# Editing a minibinder against a chelicerate CUB domain

The target is a CUB domain-containing protein from Chelicerata, possibly just one domain of it.

Target sequence: MCILADCRCVTFDETFGKEYGVFTSPNYPVPYEENIECVLFRFVGTTDQIVRISFEEFDVQRSNLECVYGDYVKLFLHLDGEESVNSRSPYNSILCGKIGDIEMTHYSSGHALIFEFHSDWRQGNNSGFRGTYRFLSKS

Starting binder, 81 residues: SEVEALSRTAGASEKEIAKINTFEDLLEYSYKNMGKYSKGEFKKEGEKVFNDVDDAFDTGDFEIIKKALDAQAKFVKRVLQ

The predicted pose of the binder on its target:
């Protein structure tokens, strides 16, 4: 359920029997467009699972400002049983730059993990990201 | 202060200068201001102007930063003509 008015949502779950897969930024490996207000990537496991994601390629425009004042990936790792976020939801990490600038692997505390991708008014020549997800059993 | 002098170079109003206390505040101001004017036929030029400001801030050199912010102010003037 992605219901933020300005967000495109991409949801990954086990509805079709697969507990892992690949995710990419829009148009990867073609450079992503400017002015992407919001793309939400949602990874929803069963209640007995947690989510691991690992970035394998990462190339998101970086400046000397904090990532929030540019292009970014915001990670929501601790959703406390929720499967959605809104503009007031606290994020746990915010990422920008190259693969060497970021922590590549992230784990949710619960059964869902969400991240938001945003690009600002500047058109860079940045390819975006590619990574993998996996639903892991707590037992 | 250096930040106040650079803010004037960037064309900030007295109200805006009162809210700009650090070099990071000033770069944030520059970013937001340039996003406002870097549109249409001015988009590519505005992107270059801001990128030059951002690069200048990375040097930490007052005169280099001042030159980049002066160019930004001139760009904004030209957009508003």
């Amino acid at each position: 359920m992605c219901i933020l008015a300005d967000c495109r949502c991409v949801t990954f779950d086990e509805t079709f029997g697969k507990e892992y897969g690949v995710f990419t930024s829009p148009n990867y490996p073609v450079p992503y467009e400017e002015n992407i207000e919001c793309v939400l990537f949602r990874f929803v496991g069963t209640t007995d699972q947690i989510v691991r994601i690992s970035f394998e390629e990462f190339d998101v425009q970086r400046s000397n400002l904090e990532c929030v004042y540019g292009d970014y990936v915001k990670l929501f790792l601790h959703l406390d049983g929720e499967e959605s976020v809104n503009s007031r939801s606290p994020y746990n990490s915010i990422l920008c730059g190259k693969i060497g600038d970021i922590e590549m692997t992230h784990y949710s505390s619960g059964h869902a993990l969400i991240f938001e991708f945003h690009s600002d008014w500047r058109q860079g020549n940045n390819s975006g990201f590619r990574g993998t997800y996996r639903f892991l059993s707590k037992s | 202060s250096e930040v106040e002098a650079l803010s004037r170079t960037a064309g900030a109003s007295e109200k805006e200068i009162a809210k700009i206390n650090t070099f990071e505040d000033l770069l944030e101001y520059s970013y937001k201001n340039m996003g406002k004017y870097s549109k249409g036929e001015f988009k590519k030029e505005g992107e270059k102007v801001f990128n030059d400001v951002d690069d200048a801030f990375d040097t930490g050199d007052f005169e280099i930063i001042k030159k980049a912010l002066d160019a930004q102010a001139k760009f904004v003037k030209r957009v508003l003509q």

The binder rests its third and fourth helices against target loops. From helix 3, Leu27 and Glu28 meet the target's Asn64, Leu65 and Tyr69, while Tyr31 hydrogen-bonds to its Asp120. From helix 4, Lys43 pairs with the target's Glu34, Phe50 lies against its Trp121 and Arg122, and Asp54 hydrogen-bonds to its Asn64.

All structures and binding effects here are computed, and none has been tested experimentally. Each mutant is built on the incumbent, the best design so far, and edits always name binder residues.

## Tyr31Lys

Were the binder to carry Tyr31Lys, how would it fare against the incumbent?

Prediction: Likely far worse. Besides bonding to Asp120, the tyrosine touches the target's Leu65, Tyr69, Trp121 and Arg122. Lysine yields no reliable pose, suggesting that a charge complementary to Asp120 cannot replace the ring.

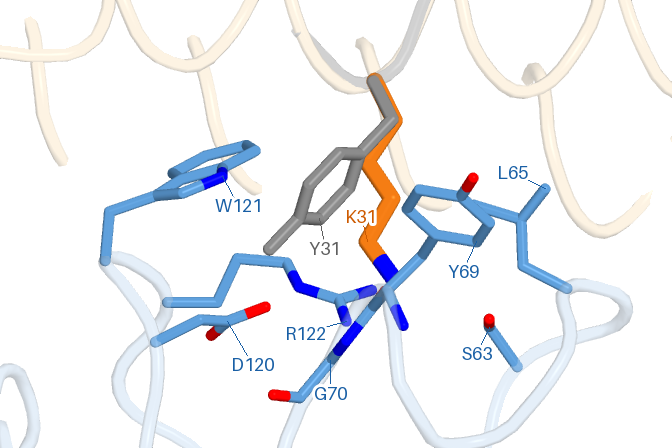
Tyr31Lys overlaid on the earlier pose near the target's Tyr69, Asp120 and Trp121, with the old side chain gray, the new one orange and target residues blue. These views use one predicted model apiece and draw its polar contacts as dashes; the text follows the consensus of the predictions, so the two can differ.

## Glu24Tyr and Met34Arg

True or false: with Glu24Tyr and Met34Arg, the binder no longer binds as well as the incumbent.

Prediction: True; it likely binds less well. These helix 3 edits remove a like charge near the target's Glu66 and a greasy contact with its Trp121. No dependable pose emerges, and either edit could be responsible.

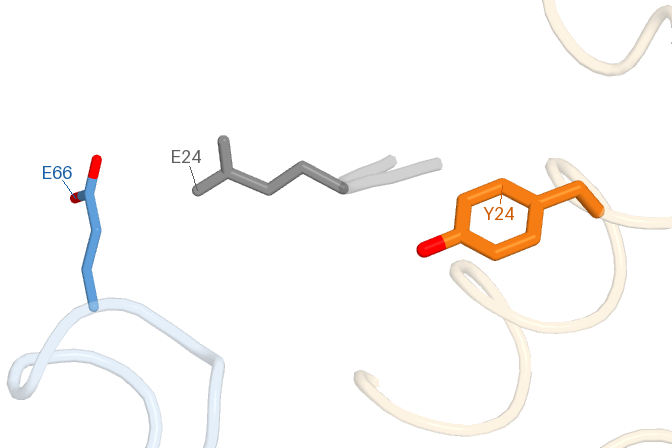
Glu24Tyr overlaid on the earlier pose, with the target's Glu66.

## Leu27Glu

Would Leu27Glu be expected to raise or lower binding relative to the incumbent?

Prediction: Lower it, most likely. Leucine nestles against the target's Asn64 and Leu65. Glutamate leaves the pose uncertain, plausibly because burying a charge against Leu65 is costly.

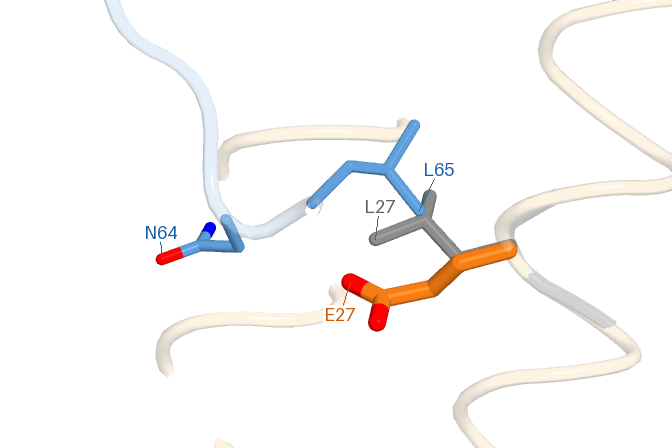
Leu27Glu overlaid on the earlier pose, with the target's Asn64 and Leu65.

## Ser38Tyr

How would a binder with Ser38Tyr compare with the incumbent?

Prediction: Likely worse. This small serine, in the loop between the two helices, touches the target's Trp121. Tyrosine gives no trustworthy pose and may be too bulky here.

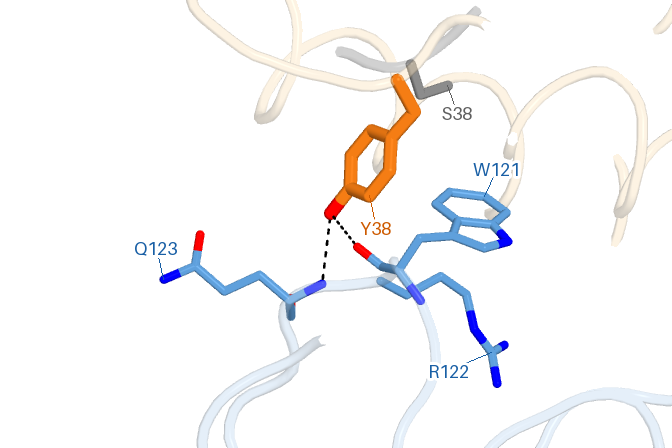
Ser38Tyr with the target's Trp121, Arg122 and Gln123.

## Tyr31Met

True or false: Tyr31Met leaves binding weaker than the incumbent's.

Prediction: Probably true, and the pose becomes uncertain. Methionine is hydrophobic but, like lysine, has neither a flat ring nor the hydroxyl that can bond to the target's Asp120.

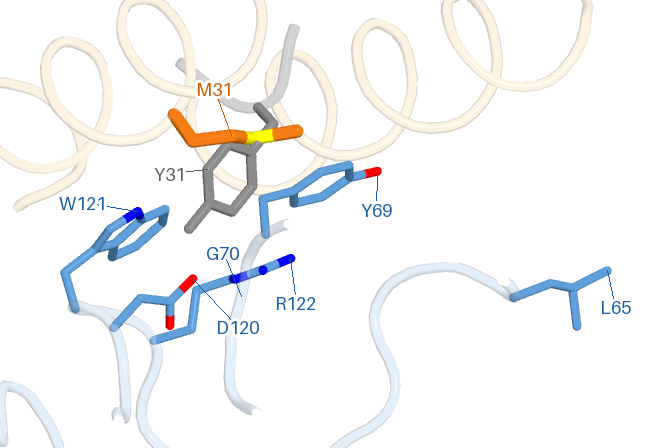
Tyr31Met with the target's Tyr69, Asp120 and Trp121.

## Leu27Phe

Should Leu27Phe raise or lower binding relative to the incumbent?

Prediction: Raise it, most likely. Where leucine meets the target's Asn64 and Leu65, phenylalanine meets Leu65 and Tyr69, a patch that seems suited to a larger aromatic group. The binder's Glu24 now touches both and hydrogen-bonds to Tyr69, although Tyr31 leaves Leu65 and Asp54 loses a hydrogen bond to Asn64. This mutant becomes the incumbent.

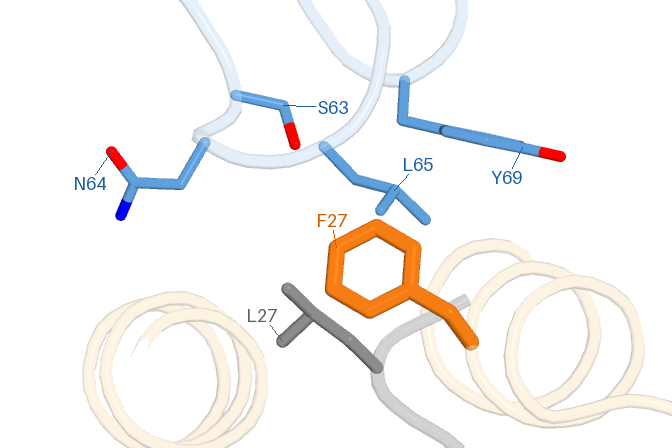
Leu27Phe with the target's Asn64, Leu65 and Tyr69.

## Gly46Ala and Glu47Ser

Were helix 4 to carry Gly46Ala and Glu47Ser, how would the binder fare against the incumbent?

Prediction: Likely better. Alanine, like glycine, only grazes the target's Trp121. Serine gives up glutamate's contact with Trp121 but still touches Arg122 and hydrogen-bonds to the Gln123 backbone. The contacts do not explain the gain, and neither edit can take sole credit. Both carry forward.

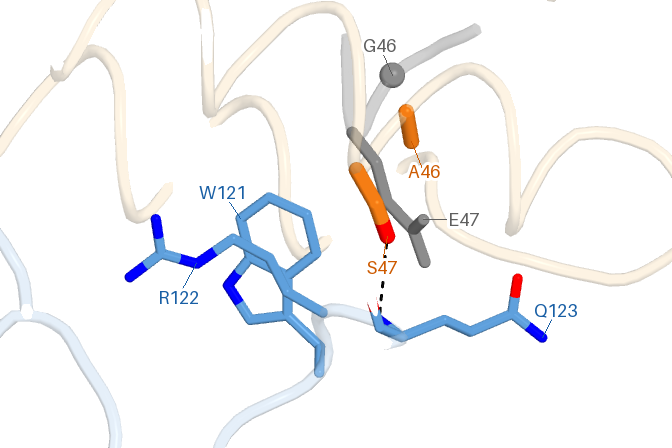
Gly46Ala and Glu47Ser with the target's Trp121, Arg122 and Gln123.

## Glu24Met and Phe27Leu

True or false: with Glu24Met and Phe27Leu, the binder falls short of the incumbent.

Prediction: True; it likely binds far less well, and no reliable pose is found. Methionine cannot reproduce glutamate's hydrogen bond to the target's Tyr69, and leucine undoes the earlier aromatic gain. Both losses may contribute.

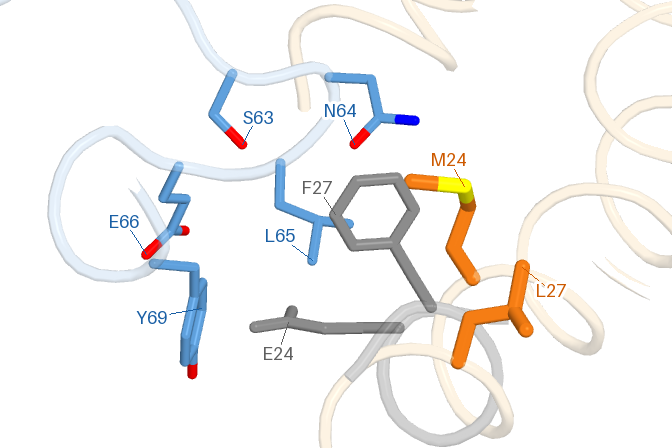
Glu24Met and Phe27Leu with the target's Leu65, Glu66 and Tyr69.

## Ser47Val and Asn51Leu

Would Ser47Val with Asn51Leu raise or lower binding relative to the incumbent?

Prediction: Lower it sharply, most likely. On helix 4, Ser47 hydrogen-bonds to the target's Gln123 backbone and Asn51 to its Arg122. With both replaced by hydrocarbon side chains, the pose is uncertain, suggesting this patch needs polar partners.

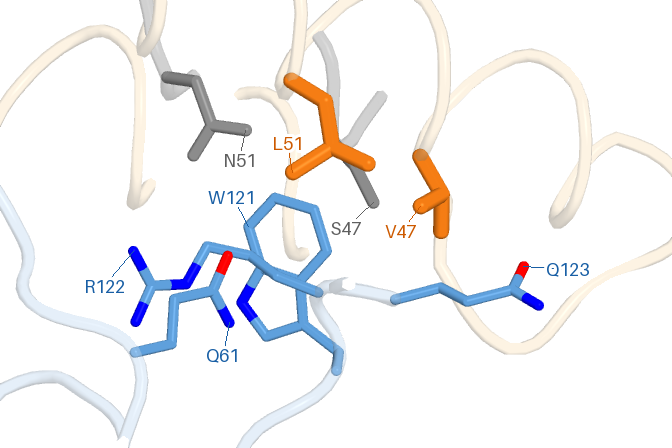
Ser47Val and Asn51Leu with the target's Arg122 and Gln123.

## Tyr31Phe and Lys43Leu

How would a binder with Tyr31Phe and Lys43Leu fare against the incumbent?

Prediction: Likely far worse. The pair removes the hydroxyl facing the target's Asp120 and the charge that forms a salt bridge with its Glu34. No convincing pose remains, and the two effects cannot be separated.

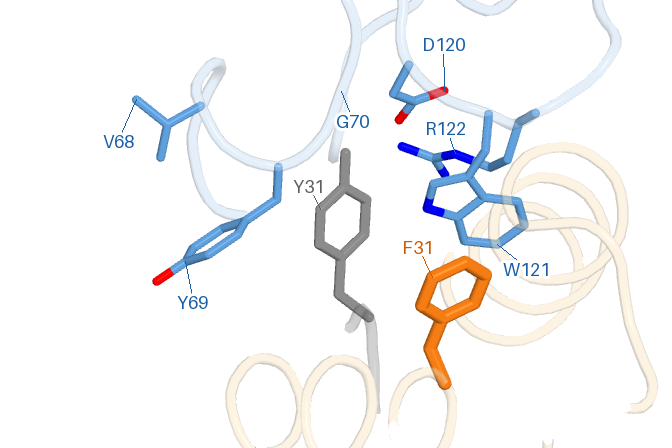
Tyr31Phe overlaid on the earlier pose, with the target's Tyr69, Asp120 and Trp121.

## Gly35Lys

True or false: Gly35Lys makes binding weaker than the incumbent's.

Prediction: True, and probably by a wide margin. This helix 3 glycine just brushes the target's Trp121, whereas lysine presses against it. The binder's Glu28 gains a hydrogen bond to Tyr69, but Tyr31 loses packing against Asp120 and Trp121, and Asp58 against Asn64. Glycine apparently leaves room for a close fit.

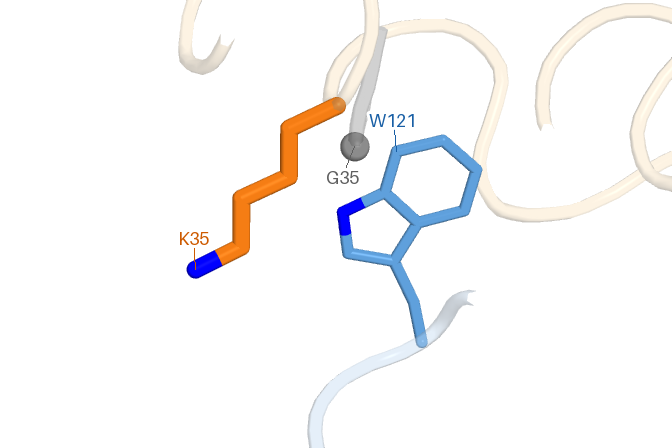
Gly35Lys with the target's Trp121.

## Glu24Lys and Gly35Lys

Should Glu24Lys with Gly35Lys raise or lower binding relative to the incumbent?

Prediction: Lower it greatly, most likely. Lys24 turns repulsion from the target's Glu66 into a salt bridge but abandons Leu65 and Tyr69. Lys35 again meets Trp121, and the binder's Tyr31 loses packing against Asp120. Gly35Lys alone could account for the decline, and the new bridge does not rescue it.

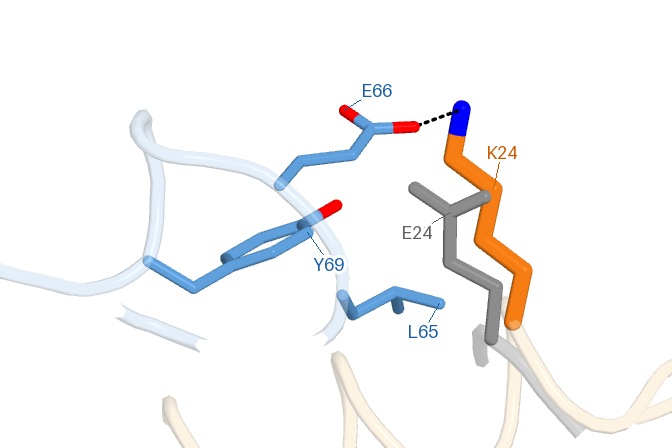
Glu24Lys with the target's Leu65, Glu66 and Tyr69.

## Asp58Leu

Were the binder to carry Asp58Leu, how would it compare with the incumbent?

Prediction: Likely on par. Either side chain reaches from helix 4 to the target's Asn64, so this contact seems tolerant of different chemistry. The incumbent keeps its aspartate.

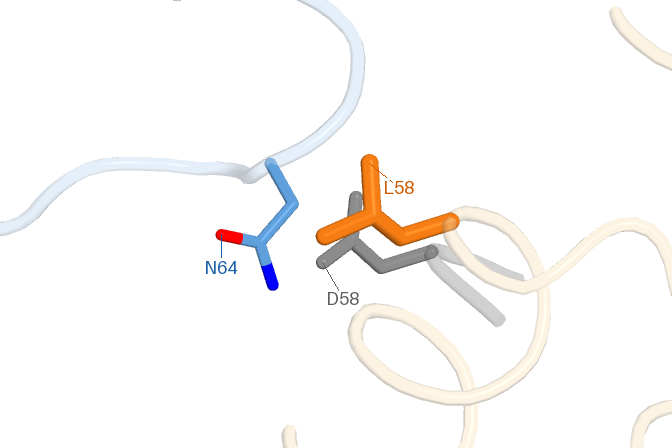
Asp58Leu with the target's Asn64.

## Glu24Asp and Ala46Gly

True or false: with Glu24Asp and Ala46Gly, the binder no longer matches the incumbent's grip on the target.

Prediction: False; it likely binds better. The shorter aspartate keeps contact with the target's Leu65 and gives up Tyr69, but no longer lies close to Glu66, perhaps easing repulsion. The restored glycine still skims Trp121. The binder's Glu28 now hydrogen-bonds to Tyr69, and Lys43 and Ser47 settle against Gln123, while Asp58 loses packing against Asn64. The gain belongs to the pair, and both edits carry forward.

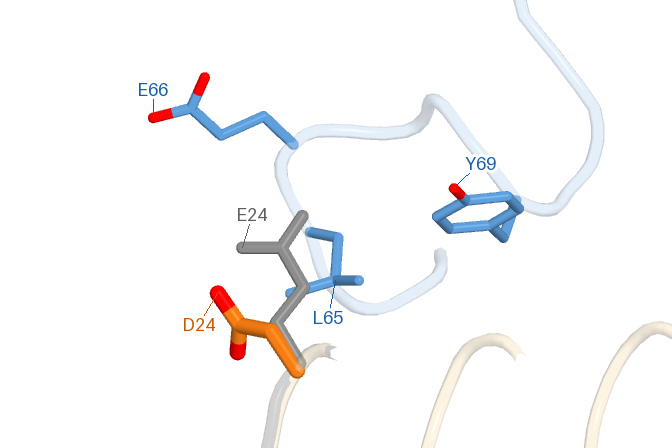
Glu24Asp with the target's Leu65, Glu66 and Tyr69.

## Glu28Gly

Would Glu28Gly be expected to raise or lower binding relative to the incumbent?

Prediction: Lower it steeply, most likely. Glutamate both rests on and hydrogen-bonds to the target's Tyr69; glycine hardly reaches it and may also loosen helix 3. New contacts from the binder's Asp54 and Asp58 apparently cannot compensate, and Phe27, Ser47 and Asp54 lose others.

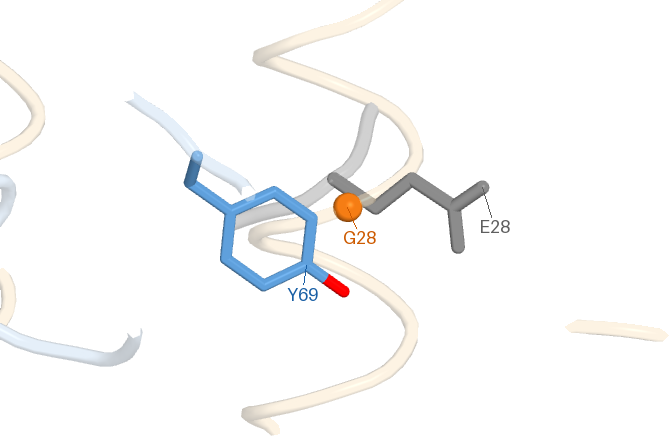
Glu28Gly with the target's Tyr69.

## Tyr31Phe and Lys44Ser

How would a binder with Tyr31Phe and Lys44Ser fare against the incumbent?

Prediction: Likely worse. Phenylalanine keeps the ring contacts, adds the target's Gly70 and bonds through its backbone to Trp121, but loses the hydrogen bond to Asp120. On helix 4, Ser44 hydrogen-bonds to Gln123, which lysine only grazes, while Asp54 loses its salt bridge to Arg122. The missing hydroxyl is a plausible cause, though it is not tested alone.

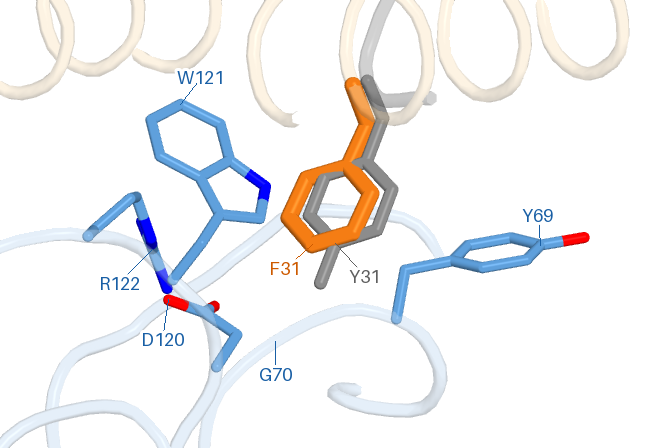
Tyr31Phe with the target's Tyr69, Gly70, Asp120 and Trp121.

## What this target wants

The best design carries Glu24Asp, Leu27Phe and Glu47Ser. It has a confidently modeled interface and is predicted to bind far better than the starting design.

Final binder: SEVEALSRTAGASEKEIAKINTFDDLFEYSYKNMGKYSKGEFKKEGSKVFNDVDDAFDTGDFEIIKKALDAQAKFVKRVLQ

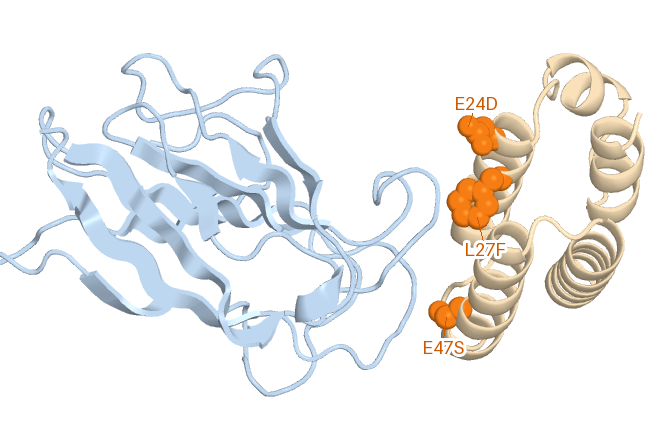
The final complex, with the target pale blue, the binder pale orange and side chains that differ from the start as orange spheres.

On binder helix 3, the predictions favor phenylalanine at 27 against the target's Leu65 and Tyr69, glutamate at 28 bonding to Tyr69, and tyrosine at 31 offering both a ring and a hydroxyl for Asp120. Around the target's Trp121, they favor small residues at binder positions 35 and 38; Met34 and the unedited Phe50 supply hydrophobic contact.

On helix 4, the favored design keeps polar partners: Lys43 for the target's Glu34, Ser47 for Gln123, Asn51 for Arg122, and the unedited Asp54 for Asn64 and Arg122. Ser47, like Asp24 on helix 3, is supported only by paired edits. Position 58 appears tolerant, although its aspartate ends up bridging to the target's Arg62.

The predictions argue against an acid at 27, glycine at 28, losing the ring at 31, bulk at 35 or 38, and swapping helix 4's polar contacts for hydrophobic ones.